Q: Which surface does this minibinder cover on its target, an xre family transcriptional regulator from Leuconostoc?

Target: MNNKKGSVIKEIRKIRGISQQRLGVLIGSQSMVSRIENNKTEPTDHTILLLCDALNISFEEYFSAAFGKKKTT

Starting binder: SKEEARELRRLAYALLDVIWNFVAGVKGVGDKMERLVEKIAERVSPKDKEELIRLYRELMKNRNDFDLMVDSGIQLAKLVVKIIKELQ

Structure prediction before any mutation:
Amino acid sequence: MNNKKGSVIKEIRKIRGISQQRLGVLIGSQSMVSRIENNKTEPTDHTILLLCDALNISFEEYFSAAFGKKKTT
Amino acid sequence: SKEEARELRRLAYALLDVIWNFVAGVKGVGDKMERLVEKIAERVSPKDKEELIRLYRELMKNRNDFDLMVDSGIQLAKLVVKIIKELQ
């Protein structure tokens, strides 16, 4: 549960059809995107805000993706 | 001042993280959330202070209804993000 930030980003990126490479260009590093999405690095909330901008979503949309749909109980 | 802005940014990012953990069901973060809200309220405009406290109280009121808690958490987080972006 506590490592869900990277998983939420991964799912949004996939839905938007954006590659890790393209997202990495927009935030500065493909390897950082990969490490975040695979839970090898905990992203700072500053990095999350950068990722939201790069994915063209609001923080509200990001937060809602994590919690607004009922996840498996 | 620069030091005050740095501290407010630090507090705001900390609050953003705590809101996420609170909604995620992490136990024992409620006292930390309250302290962060109070510290931020001391450092923002009276209008933002009023809104911050109102949204915090709404989140606590709704904490036992997951859908309402998520909505309230989003609104509180949205204000915190606004504060962070205004510091840039």

A: A mostly helical patch, where the target's L49, F59, F63 and F67 lie among its charged K5, D45, D53 and E60. Binder helices 1 and 4 rest against it. Every structure and outcome here is a computed prediction, with no binding measurements behind it.

Q: Each trial alters the baseline, the best binder so far. The first is Y13R+V23E, in helix 1. Y13 touches target D45, H46 and L49, hydrogen-bonding to H46, and V23 touches target F63 and F67. What happens?

A: Predicted binding is greatly reduced, and no reliable pose emerges. Both swaps put charge against nonpolar groups, a plausible cost.

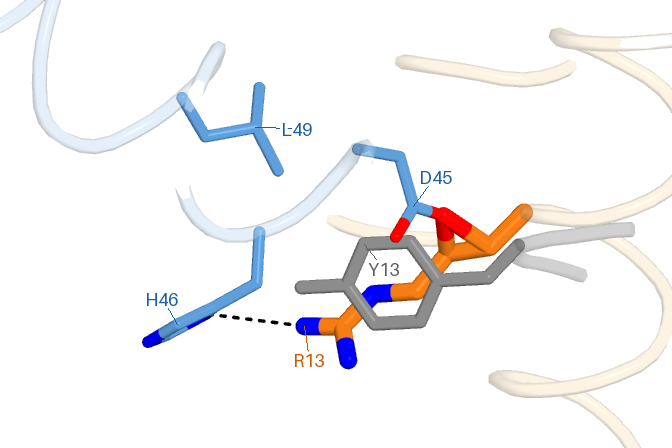
Y13R near target D45, H46 and L49, with the old side chain gray, the new one orange and target residues blue. Dashes in these pictures mark polar contacts in a single prediction; the description keeps to bonds found in a majority of the models.

Q: What about V70A+A77Q, in helix 4? V70 leans on target F67, and A77 on target F59 and F63.

A: It underperforms badly in silico, with no dependable placement. Glutamine may be too long and polar for those rings, though shrinking V70 could also matter.

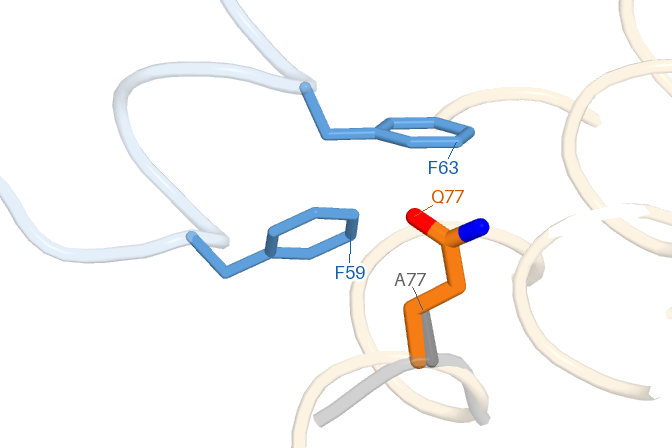
A77Q with target F59 and F63.

Q: And Y13F+I84P? Y13 has its hydrogen bond to target H46, while I84, in helix 4, grazes target L49.

A: Predicted binding is much weaker. F13 keeps its neighbors but lacks that bond, P84 makes no stable contact, and binder K85 loses its salt bridge to target D53. Despite new contacts elsewhere, proline may be distorting the helix.

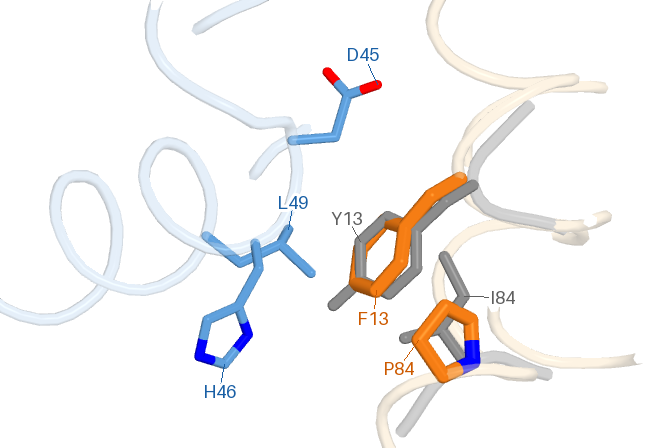
Y13F+I84P with target D45, H46 and L49.

Q: L16R+D17R changes helix 1. L16 sits against target D45 and F59; D17 pairs with target K5 and lies near the like-charged D45.

A: This is predicted to weaken binding sharply, leaving the pose uncertain. R16 probably brings charge to a nonpolar spot, and R17 may repel target K5.

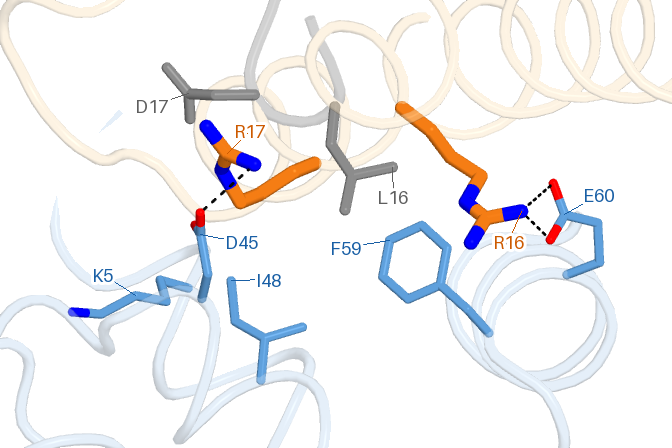
L16R+D17R with target K5, D45, I48, F59 and E60.

Q: How does L16W+I74V fare? L16 meets target D45 and F59, and I74, in helix 4, meets target E60, F63 and S64.

A: Predicted binding is far weaker, with no trustworthy pose. Tryptophan may overfill the leucine's space, but the valine's effect cannot be separated.

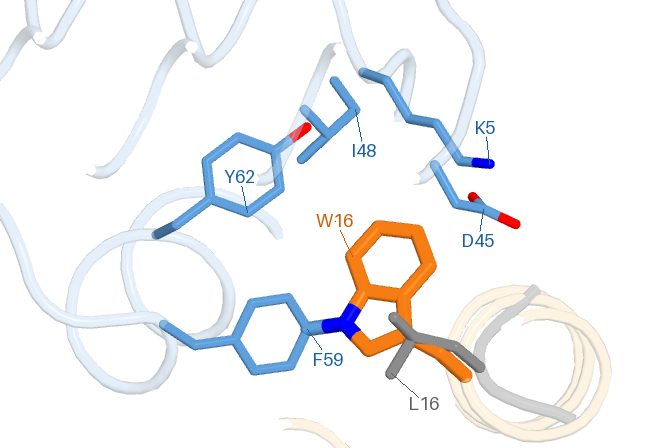
L16W with target K5, D45, I48, F59 and Y62.

Q: And L16F+A77L, where both original residues touch target F59?

A: It underperforms in silico. F16 leaves target D45 and reaches K5, F59, Y62 and F63, while L77 meets target E60 and F63 but misses F59. Two larger side chains may crowd this area.

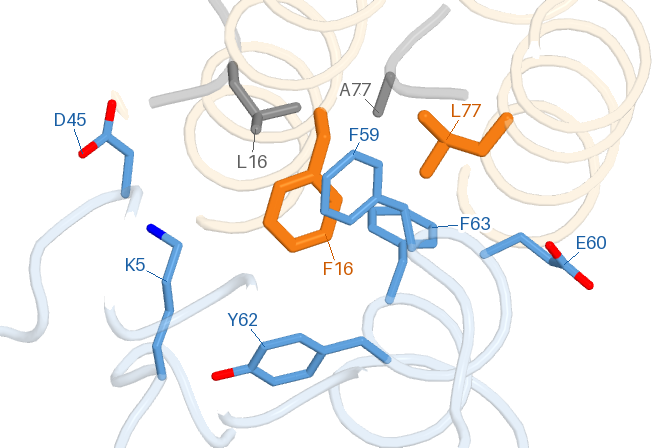
L16F+A77L with target K5, D45, F59, E60, Y62 and F63.

Q: F66H+A77V is in helix 4. Binder F66 only brushes target F67, and A77 rests on target F59 and F63.

A: Predicted binding is improved, and both swaps enter the baseline. H66 hydrogen-bonds to the backbone of target F67, and V77 adds target E60 while keeping both rings. Valine may fill the space without crowding it, though either swap could be responsible.

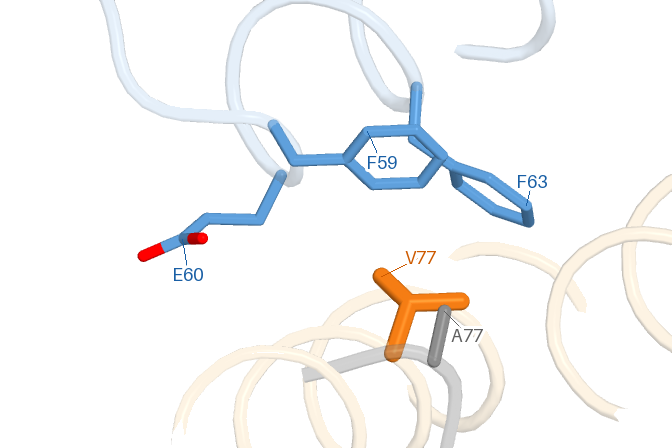
A77V with target F59, E60 and F63.

Q: What of W20E+I74A? W20, in helix 1, spans target K5, Y62, F63, A66 and F67; I74 touches target E60, F63 and S64.

A: The pair outperforms the baseline in silico and is carried forward. E20 takes over the salt bridge to target K5 from binder D17 and still touches target F63 and F67, although it is near the negative D45. A74 touches only target F63. Binder V23 and A24 leave target F67, while H66 gains target K69 and V70 gains target S64 and G68. Smaller side chains may let helix 4 settle closer.

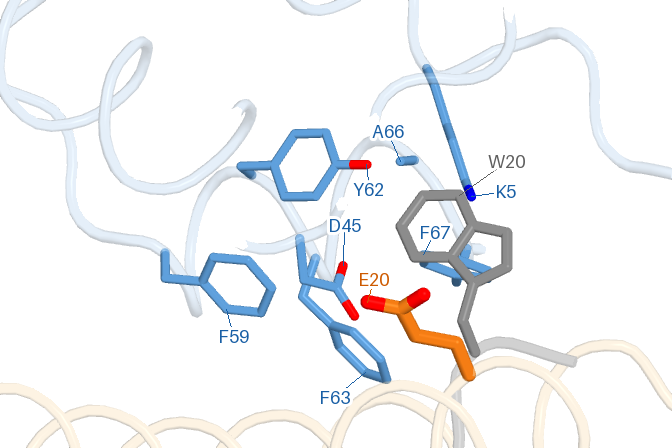
W20E with target K5, D45, F59, Y62, F63, A66 and F67.

Q: Then I19V+V70I? I19, in helix 1, touches target F63, and V70 touches target S64 and G68.

A: Predicted binding is essentially unchanged, so the baseline stands. V19 keeps its contact, and I70 and V23 reach target F67, but H66 loses its hydrogen bond. These modest size changes seem tolerated or offsetting.

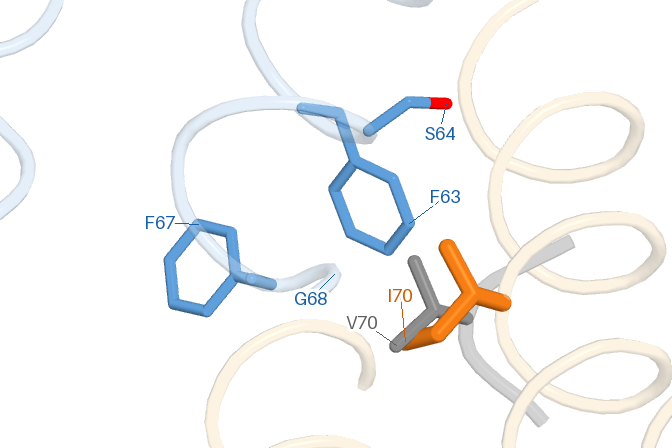
V70I with target F63, S64, F67 and G68.

Q: How about Y13H+E20V? Y13 covers target D45, H46 and L49; E20 pairs with target K5 and lies against F63 and F67.

A: Predicted binding is much reduced. H13 hydrogen-bonds to target D45 instead of H46 and loses L49. V20 touches target F59, F63 and F67 but cannot pair with K5. Lost coverage at 13 or lost polarity at 20 could explain it.

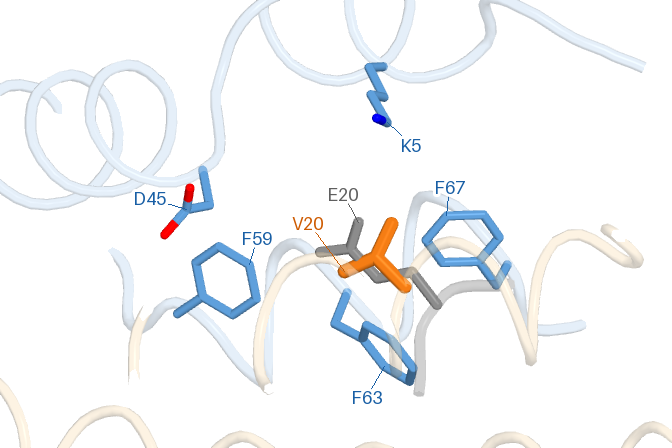
E20V with target K5, D45, F59, F63 and F67.

Q: And E20Q+H66K? E20 has that salt bridge, and H66 bonds to target F67's backbone and touches K69.

A: Predicted binding stays about level, and neither swap is kept. Q20 hydrogen-bonds to target D45 and retains F63 and F67; K66 keeps only target K69. Trading repulsion from D45 for a hydrogen bond may offset the lost salt bridge.

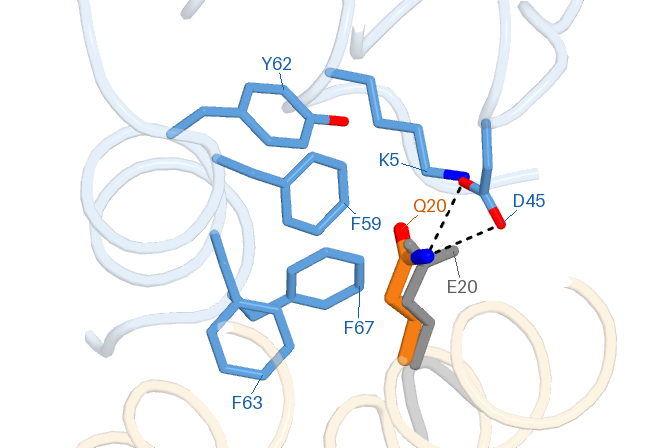
E20Q with target K5, D45, F59, Y62, F63 and F67.

Q: What does D17Y+E20D do? D17 now just skims target D45, while E20 reaches target K5, F63 and F67.

A: It is predicted to weaken binding. Y17 makes a backbone hydrogen bond with target D45. D20 keeps the salt bridge but loses target F63, and binder H66, V70 and A74 each shed a contact. Aspartate may be too short, or tyrosine may disturb the fit.

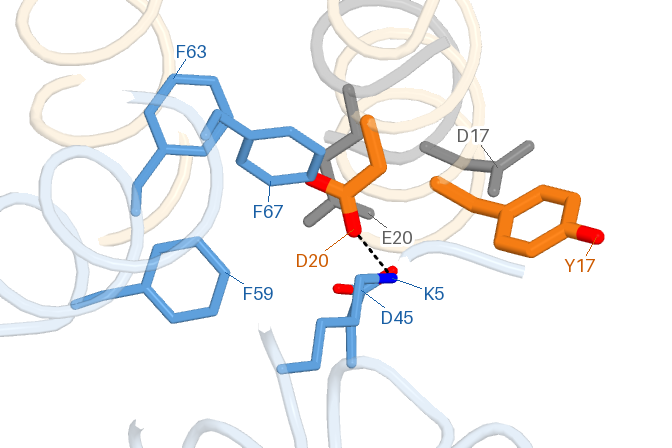
D17Y+E20D with target K5, D45, F59, F63 and F67.

Q: A74K+K85E is in helix 4, where A74 touches target F63 and K85 pairs with target D53.

A: Predicted binding is weaker. K74 meets target E60 and S64 instead of F63, and E85 has no lasting contact. Reversing the charge near D53 is a likely cost, as is lysine's bulk.

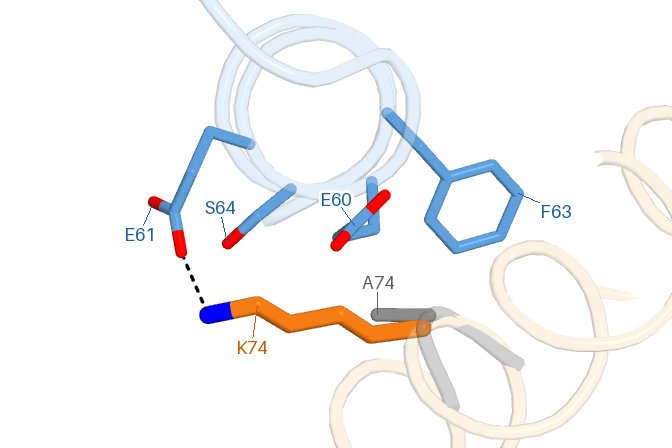
A74K with target E60, E61, F63 and S64.

Q: And D17I+K85G, replacing a faint contact with target D45 and the salt bridge to target D53?

A: It underperforms heavily in silico. The pose shifts: I17 lies against target D45, I48, L49 and F59, binder Y13 loses target D45 and H46, and G85 holds nothing steadily. Isoleucine may draw the binder out of position, while glycine removes a charge pair.

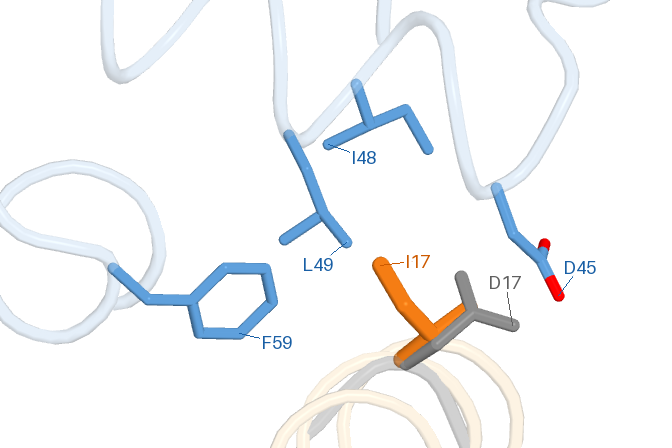
D17I with target D45, I48, L49 and F59, the old binder overlaid on the new pose.

Q: What about D17P+V18A, in helix 1? D17 hardly meets the target, and V18 has no consistent contact.

A: Predicted binding is about the same, and the baseline stays. P17 grazes target D45 and A18 remains out of contact, which may explain the tolerance. Binder Y13 loses target D45 and its bond to H46, so that bond seems dispensable.

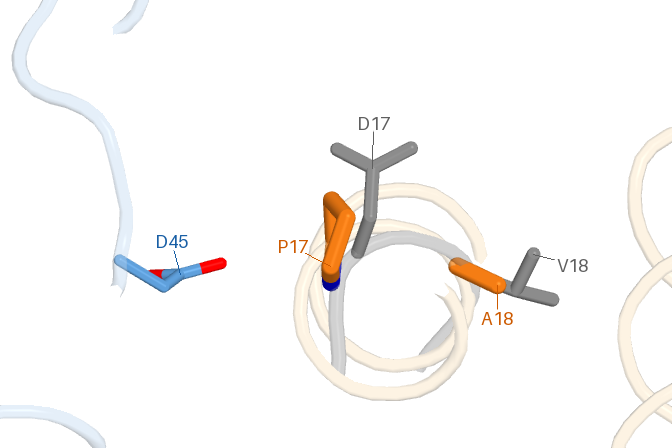
D17P+V18A with target D45.

Q: And A74M+V77T? A74 touches target F63, and V77 touches target F59, E60 and F63.

A: Predicted binding is greatly reduced. M74 adds target E60 and T77 loses it, while binder L16 leaves target F59 and V70 leaves target S64. Methionine may prop the surfaces apart, and threonine's hydroxyl may suit the rings poorly.

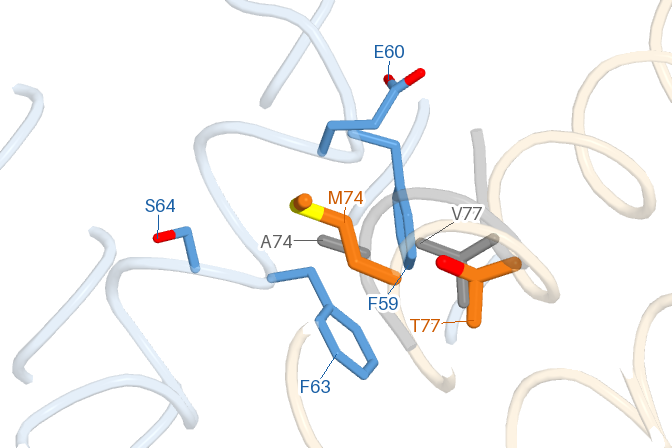
A74M+V77T with target F59, E60, F63 and S64.

Q: How does L16E+A74N do? L16 contacts target D45 and F59, and A74 contacts target F63.

A: The pair is predicted to weaken binding severely, and no convincing pose appears. Both put polar groups against aromatic rings, and E16 would probably repel target D45.

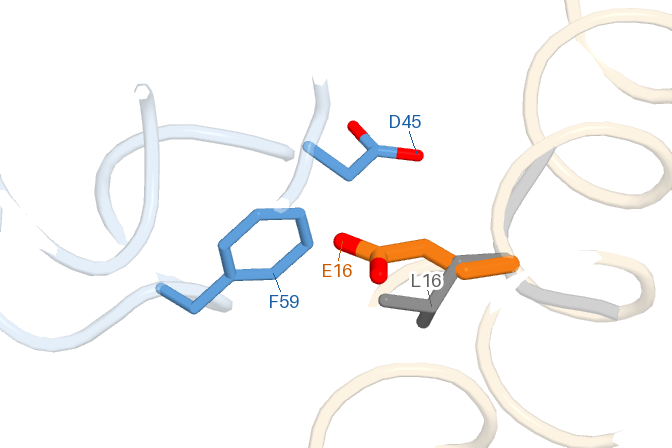
L16E with target D45 and F59, the variant overlaid on the earlier design's pose.

Q: Which design is best overall?

A: The one carrying W20E+F66H+I74A+A77V. Its predicted binding is far stronger than the starting binder's, and its interface is modelled with confidence.

Final binder: SKEEARELRRLAYALLDVIENFVAGVKGVGDKMERLVEKIAERVSPKDKEELIRLYRELMKNRNDHDLMVDSGAQLVKLVVKIIKELQ

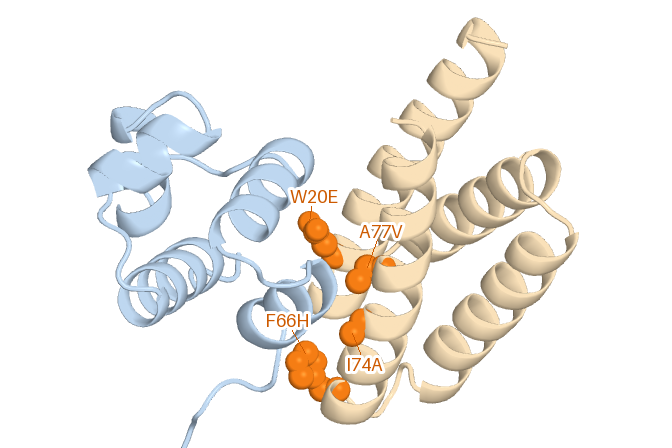
The final complex, with the target pale blue, the binder pale orange and changed side chains as orange spheres.

Q: What does this target want from a binder?

A: Swaps come in pairs, so single positions are judged by inference. The predictions favor a compact nonpolar center over target F59 and F63: binder L16, A74 and V77, supported by I19, V23 and V81. Around it they favor Y13 across target H46 and L49, glutamate or glutamine at 20 near target K5 and D45, and K85 opposite target D53. Binder 66 accepts histidine or lysine, and 70 valine or isoleucine. They disfavor bulk or charge at 16, long or polar side chains at 74 and 77, proline at 84, and losing the lysine at 85. Extra contacts alone do not mean stronger predicted binding.